Substitutions in a minibinder against a DUF4351 domain-containing protein

The target was a DUF4351 domain-containing protein from Paenibacillaceae.

Target sequence: MELGQEEAFLQQDRADLLALLAIRFGTVPAGAADKIGEIGDLNRLQRLILAACNVPEWKLFEEELEEGEGSRRLVGERFNPIGNDL

Starting binder sequence: SLGFLTEEQRRKLREAVESAKEQRKEGESDKVARIAMRAILAKVAREQGFSSVEARRIADEIVAMQ

Co-folded model of the target and the binder:
Amino acid sequence: MELGQEEAFLQQDRADLLALLAIRFGTVPAGAADKIGEIGDLNRLQRLILAACNVPEWKLFEEELEEGEGSRRLVGERFNPIGNDL
Amino acid sequence: SLGFLTEEQRRKLREAVESAKEQRKEGESDKVARIAMRAILAKVAREQGFSSVEARRIADEIVAMQ
Repeated sequence: MELGQEEAFLQQDRADLLALLAIRFGTVPAGAADKIGEIGDLNRLQRLILAACNVPEWKLFEEELEEGEGSRRLVGERFNPIGNDL
Repeated sequence: SLGFLTEEQRRKLREAVESAKEQRKEGESDKVARIAMRAILAKVAREQGFSSVEARRIADEIVAMQ
């Protein structure tokens, strides 16, 4: 088992994110935990850690987590209605 | 060591430390506060132009000084 500096940071940040979520919101759903364990981008993990610290409720964290998956591929339905709905 | 940082970079990182301390919630564990501070510092370091890995190293070192 070999550890590079980046892989060590990824593992630590994944663990810290899960710990923060459990502290703030209780049991982390297995699907979300699986997604977090697959993140290979330190910047994304760091943004998610800040979200976990700052969002008022789980649903808003879940929306941030879905961002990578929910880059949404522009399937037509996902235009931001809030930005357009004045 | 963080001797490679400019004075402006140091000022921004110091401001981030103070902001994290001000945002710490009453009753929040030292562990949670440390993790939050590290994430804020890494973000600020990335804004200064550091790579993701280097920003994380800078954040770790500053948190360790606290």

The structures and binding effects described here, however plausible, were computed and not measured.

The first mutant, Ala42Gln+Arg56Asn, was far down in predicted affinity against the starting sequence. In binder helix 2, Ala42 had rested against target Gln46, which the longer glutamine only grazed. In helix 3, Asn56 kept the arginine's contact with target Phe9 but lost its hydrogen bond to Gln12 and its salt bridge to Asp13. The binder shifted, and its Ser52 lost a hydrogen bond to target Asn43. Either substitution could have been responsible.

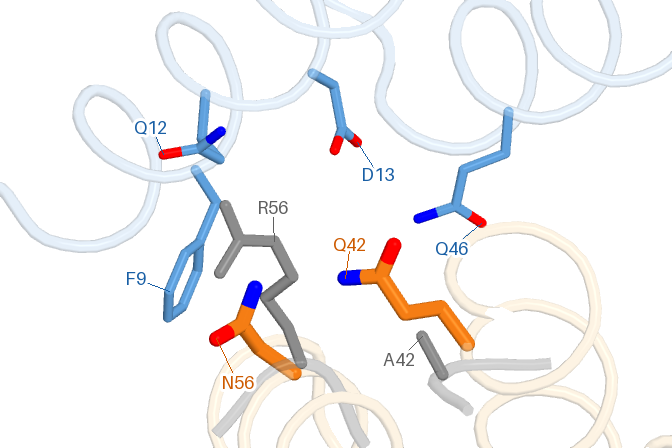
Ala42Gln+Arg56Asn, with old side chains in gray, new ones in orange, and target Phe9, Gln12, Asp13 and Gln46 in blue. These views use one predicted model apiece and draw its polar contacts as dashes; a bond that most other predictions lack is treated as absent in the text.

Ala39Glu+Arg46Ile was predicted to fall far short of the parent sequence, meaning the best design so far. In helix 2, Ala39 had sat against target Ile49 and Leu50, while Arg46 had hydrogen-bonded to target Asn43. The mutant could not be placed reliably on the target. Pressing a carboxylate against two hydrophobic side chains was a plausible cost, though removing the arginine may also have mattered.

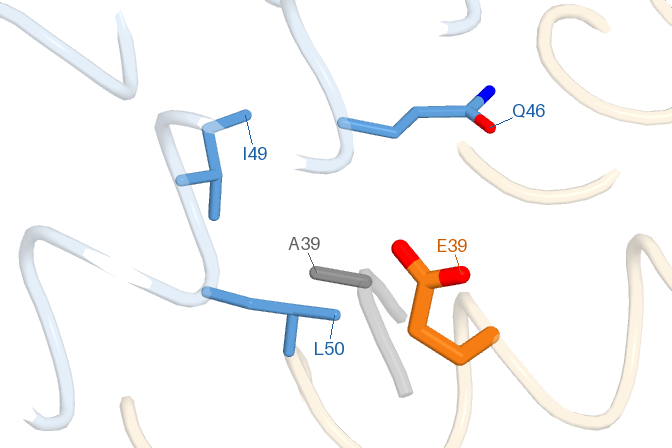
Ala39Glu, with the mutant laid onto the earlier design's pose, beside target Gln46, Ile49 and Leu50.

Modelled binding with Ala39Leu+Arg56Ile worsened sharply, and no dependable complex emerged. Leucine matched the hydrophobic character of target Ile49 and Leu50, but it may have been too large for the space that alanine filled. Isoleucine, for its part, could not reproduce the polar bonds from binder Arg56 to target Gln12 and Asp13.

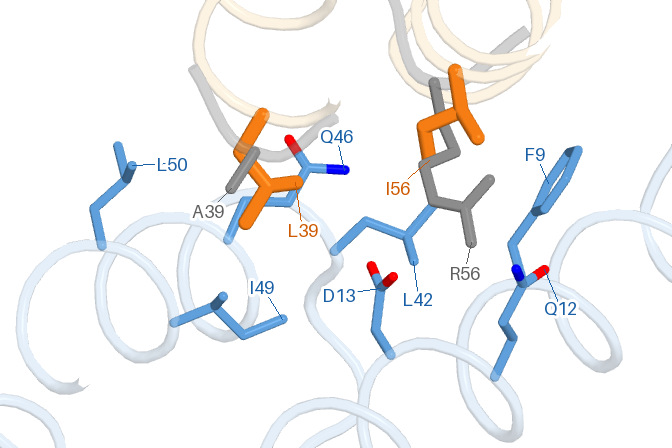
Ala39Leu+Arg56Ile with target Phe9, Gln12, Asp13, Leu42, Gln46, Ile49 and Leu50.

For Lys25Gln, predicted binding to the target was steady. Lys25, in a binder loop, had lain near another positive charge, target Arg24. Glutamine removed that pairing but found no lasting contact of its own. Any repulsion there was probably mild, and the parent sequence stayed as it was.

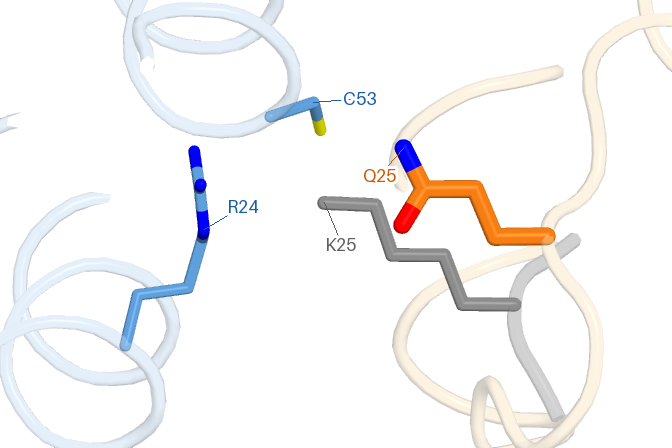
Lys25Gln with target Arg24 and Cys53.

Ala36Arg came out up in predicted affinity. From helix 2, the alanine had scarcely reached target Leu50 and Cys53. Arginine lay against target Cys53 and hydrogen-bonded to Asn54, suggesting that its long stem and polar tip spanned a gap that a methyl group could not. This mutant became the parent sequence.

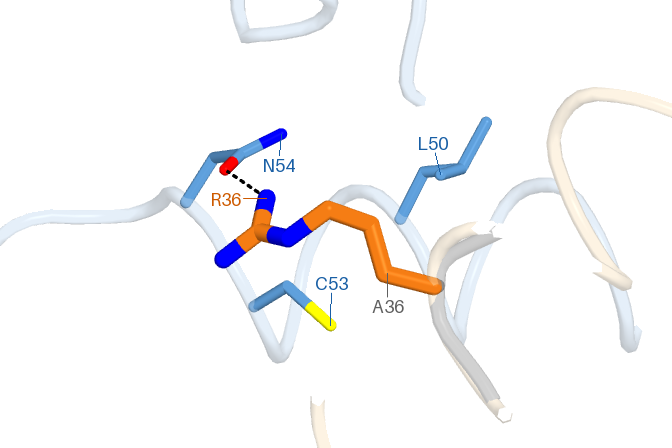
Ala36Arg, with the old binder laid onto the new pose, beside target Leu50, Cys53 and Asn54.

Glu47Leu+Arg56Val roughly matched the parent sequence in the predictions and was not kept. Leu47 in helix 2 touched target Leu86, as the glutamate had. Val56 stayed against target Phe9 without the bonds to Gln12 and Asp13, while binder Arg38 picked up packing and a hydrogen bond with target Gln12. The polar contacts of Arg56 thus looked dispensable here, perhaps because Arg38 partly covered for them.

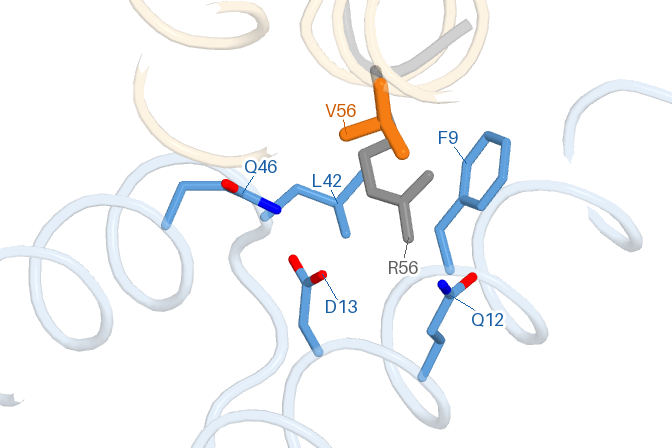
Arg56Val with target Phe9, Gln12, Asp13, Leu42 and Gln46.

Computed binding with Ile35Phe+Arg56Glu worsened greatly. Ile35 in helix 2 had leaned on target Asp16, whereas the phenylalanine met target Leu20, Ile23, Arg24 and Cys53, with the binder in a different pose. Glu56 held no stable contact. Its negative charge may have been repelled by target Asp13, or the bulky ring may have displaced the binder.

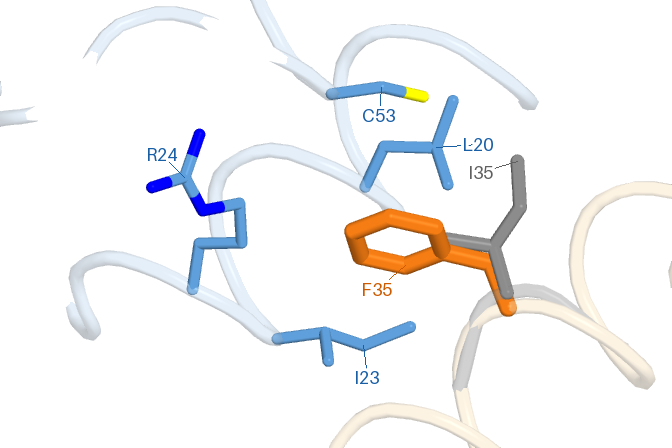
Ile35Phe, with the old binder laid onto the new pose, beside target Leu20, Ile23, Arg24 and Cys53.

For Ala39Leu+Arg57Pro, expected binding was much lower, and the model gave no trustworthy arrangement of the two chains. Leucine again added bulk where Ala39 had fitted against target Ile49 and Leu50. Proline replaced an arginine that had contacted target Phe9 and, lacking a backbone amide hydrogen, could also have disrupted helix 3.

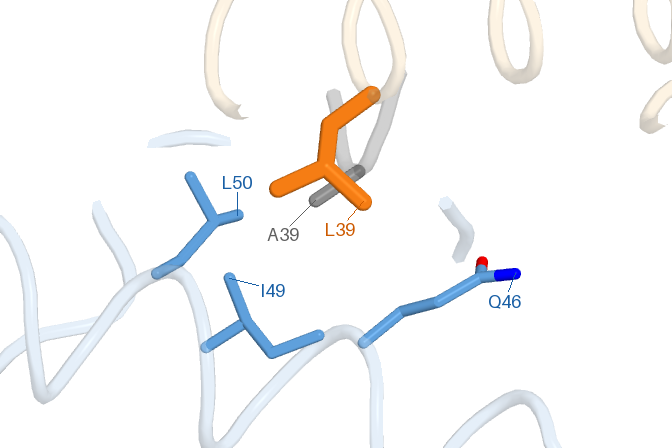
Ala39Leu with target Gln46, Ile49 and Leu50.

Arg38Ala+Ala39Leu was far down in predicted affinity, with no reliable pose to inspect. Arg38 in helix 2 had formed salt bridges with target Asp13 and Asp16, which alanine could not make. That loss could not be separated from the effect of the leucine. Still, every mutant that had enlarged binder Ala39 had fared very badly, pointing to a tight fit against target Ile49 and Leu50.

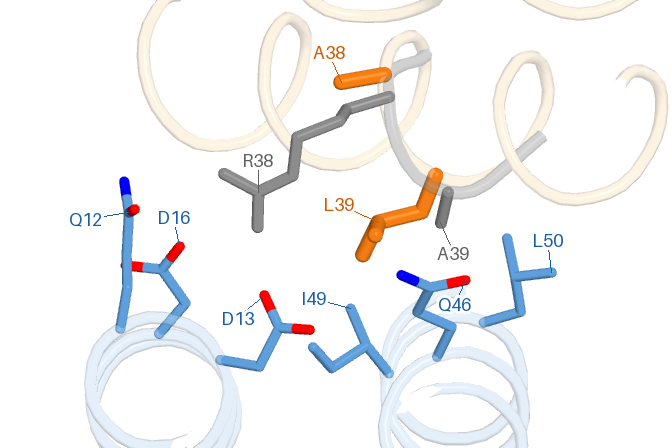
Arg38Ala+Ala39Leu with target Gln12, Asp13, Asp16, Gln46, Ile49 and Leu50.

Ile40Leu+Arg56Ser was predicted to outperform the parent sequence. Ser56 gave up the arginine's bonds to target Gln12 and Asp13, but it remained against Phe9 and hydrogen-bonded to Gln46. Binder Arg46 also gained a hydrogen bond to target Gln46, while binder Ala42 lost its packing there. In helix 2, Ile40 had contacted target Ile82, whereas Leu40 only brushed target Leu50. The new hydrogen bonds offered a possible explanation, but neither substitution was tested alone. Both were carried forward.

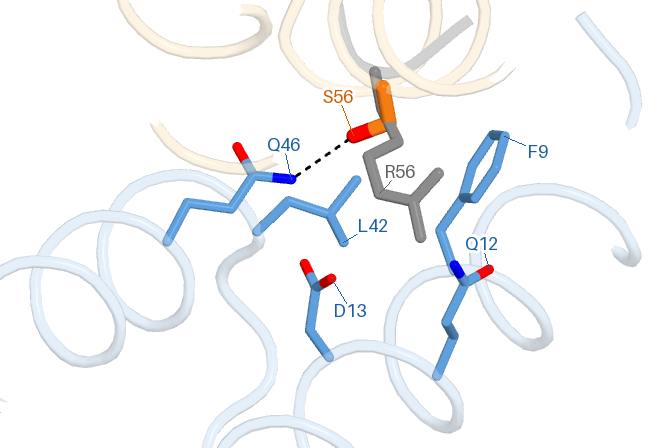
Arg56Ser with target Phe9, Gln12, Asp13, Leu42 and Gln46.

Predicted binding with Ala39Ser+Val53Arg worsened severely, and the binder's position became uncertain. Val53 in helix 3 had nestled against target Gln5, Glu6 and Phe9. Arginine might have complemented that glutamate, but it lacked valine's compact hydrophobic shape. Serine, although small, brought a hydroxyl to the position facing target Ile49 and Leu50. Either mismatch could have unsettled the interface.

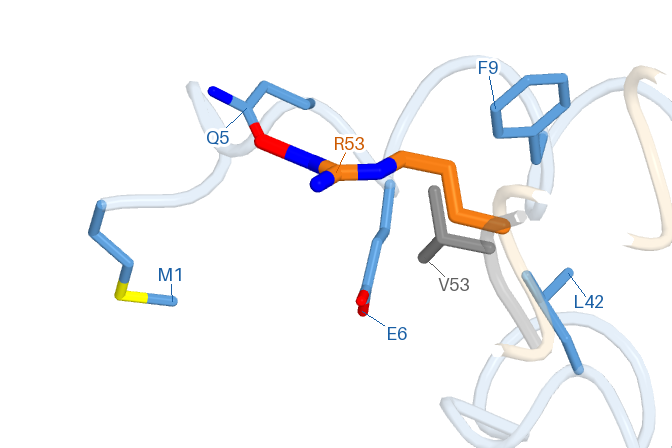
Val53Arg with target Met1, Gln5, Glu6, Phe9 and Leu42.

For Val53Asn, modelled binding to the target was lower. Asparagine kept the contact with target Glu6 and added a hydrogen bond to Glu2, but it no longer packed against Gln5 or Phe9. This single substitution suggested that nonpolar packing at binder position 53 was worth more than a hydrogen bond made in competition with water.

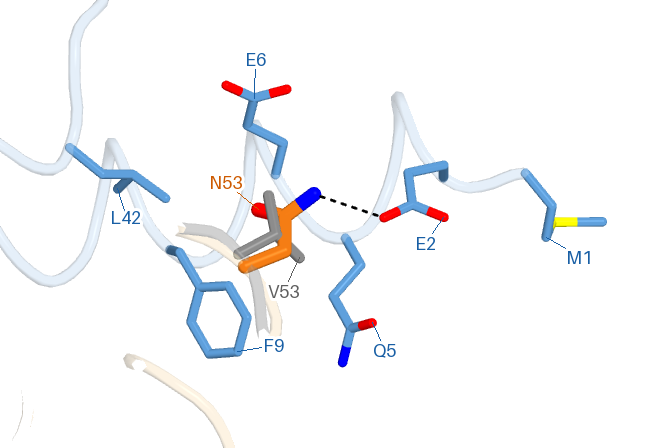
Val53Asn with target Met1, Glu2, Gln5, Glu6, Phe9 and Leu42.

Lys43Leu+Asp60Gln moved predicted affinity up. In helix 2, Lys43 had hardly touched target Leu50, whereas leucine settled among target Asn43, Gln46, Arg47 and Leu50. In helix 3, Asp60 had only skimmed target Phe9 and Gln12, and glutamine formed a hydrogen bond to the latter. Binder Leu40 and Ala42 gained packing on target Leu50 and Gln46, respectively. Binder Lys25 no longer lay close to target Arg24, and binder Arg46 let go of target Asn43. Closer packing and the removal of a negative charge near an acidic target helix may both have helped. The pair joined the parent sequence.

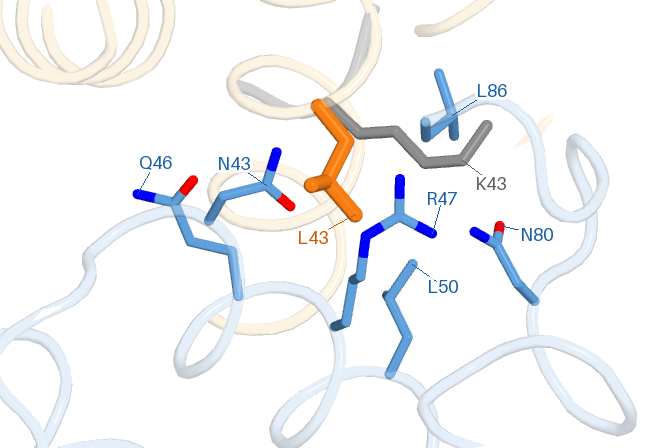
Lys43Leu, with the old binder laid onto the new pose, beside target Asn43, Gln46, Arg47, Leu50, Asn80 and Leu86.

Ser51Phe+Gln60Arg stood about level with the parent sequence in computed binding and was set aside. Ser51, in a binder loop, had grazed target Glu2, and phenylalanine found no consistent partner. Arg60 preserved the hydrogen bond to target Gln12, adding packing on Phe9 and a salt bridge to Asp13. Binder Leu43 traded target Asn43 for Ile82. The contacts did not explain why these additions brought no gain.

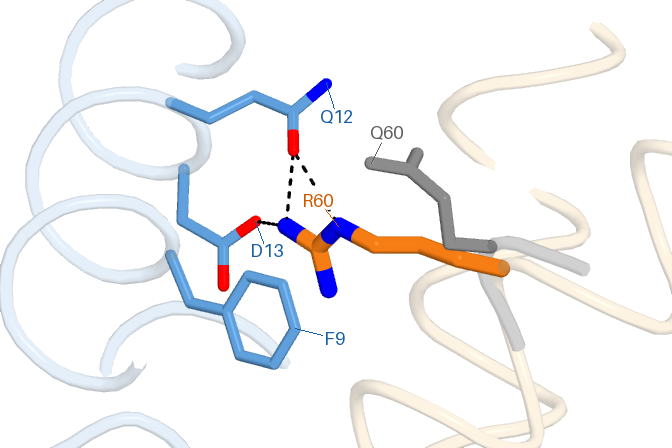
Gln60Arg with target Phe9, Gln12 and Asp13.

Predicted binding with Arg38Phe held. The arginine had touched target Gln12 and paired with Asp13 and Asp16, while the ring lay against target Phe9 and Gln46 instead. Binder Gln60 gained contact with target Phe9, binder Leu43 lost target Asn43, and binder Lys25 again approached target Arg24. New packing apparently offset the lost salt bridges, but the substitution was not adopted.

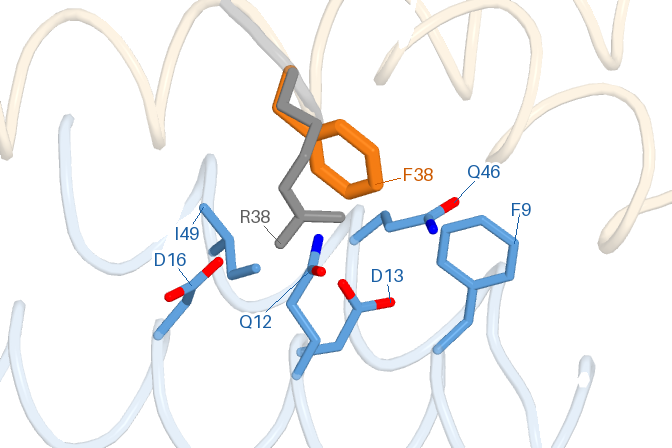
Arg38Phe with target Phe9, Gln12, Asp13, Asp16, Gln46 and Ile49.

For Ile35Arg+Ser56Gln, expected binding was about steady. Arg35 retained the isoleucine's packing on target Asp16 and Leu20, reached Ile49, formed salt bridges with Asp13 and Asp16, and hydrogen-bonded to Gln46. Gln56 stayed on target Phe9 and bonded to Asp13 in place of Gln46. Binder Gln23 and Lys25 gained hydrogen bonds to target Asn54, although the lysine also neared target Arg24. Meanwhile, target Gln12 lost its contacts with binder Arg38 and Gln60. Those losses, and the cost of stripping water from polar groups, may have cancelled the gains. Neither substitution was kept.

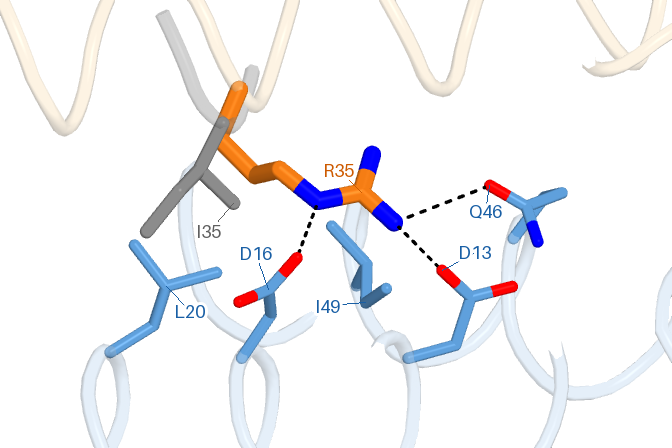
Ile35Arg with target Asp13, Asp16, Leu20, Gln46 and Ile49.

Leu40Ala+Val44Leu left predicted affinity essentially flat. In helix 2, Ala40 kept the leucine's contact with target Leu50 but not with Ile82. Val44 had been only marginally in touch with target Leu86, and Leu44 made no persistent contact. These target loop residues seemed to contribute little, and the parent sequence was retained.

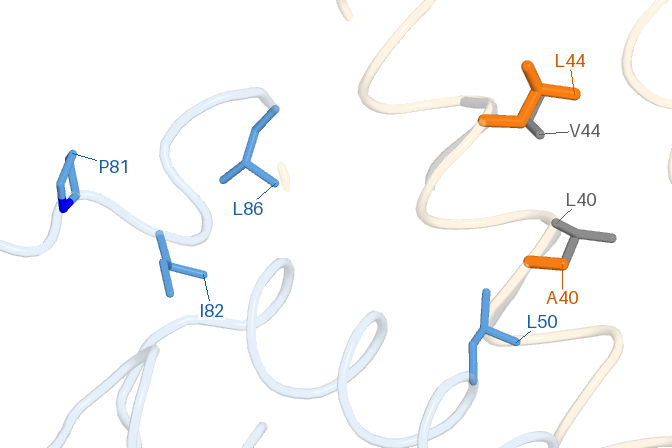
Leu40Ala+Val44Leu with target Leu50, Pro81, Ile82 and Leu86.

The best design overall carried Ala36Arg+Ile40Leu+Lys43Leu+Arg56Ser+Asp60Gln. Its predicted binding was far better than that of the starting sequence, and its interface was modelled with confidence.

Final binder sequence: SLGFLTEEQRRKLREAVESAKEQRKEGESDKVARIRMRALLALVAREQGFSSVEASRIAQEIVAMQ

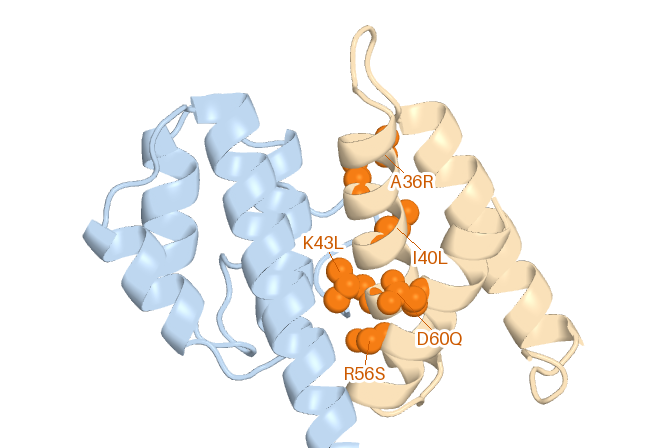
The whole final complex, with the target in pale blue, the binder in pale orange, and side chains that differ from the start as orange spheres.

Against this target, the predictions favored an interface carried by binder helices 2 and 3. In helix 2, they favored alanine at position 39 against target Ile49 and Leu50, alongside Ala42 on target Gln46 and Leu43 among target Asn43, Gln46, Arg47 and Leu50. Binder Val32 and Ile35 covered target Leu20, and a nonpolar residue at position 40, leucine or alanine, met target Leu50. Arginine at position 36, reaching target Cys53, was the only gain traced to a single substitution, although its hydrogen bond to Asn54 was absent from the final model. Position 38 accepted either arginine facing the target's aspartates or phenylalanine facing its Phe9.

In helix 3, the predictions favored surrounding target Phe9 with a compact hydrophobic Val53, a small polar Ser56 and the long side chain of Arg57, with glutamine or arginine at position 60 bonding to target Gln12. Position 56 did not need a salt bridge, and it also accepted valine or glutamine in paired substitutions. The predictions argued against larger or more polar residues at position 39 and polar replacements at position 53. Gln42, Phe35, Glu56 and Pro57 in the binder were also suspect, though these, like all substitutions at position 39, were seen only in pairs. Overall, a close fit around target Phe9, Gln46, Ile49 and Leu50 appeared to matter more for predicted binding than additional salt bridges.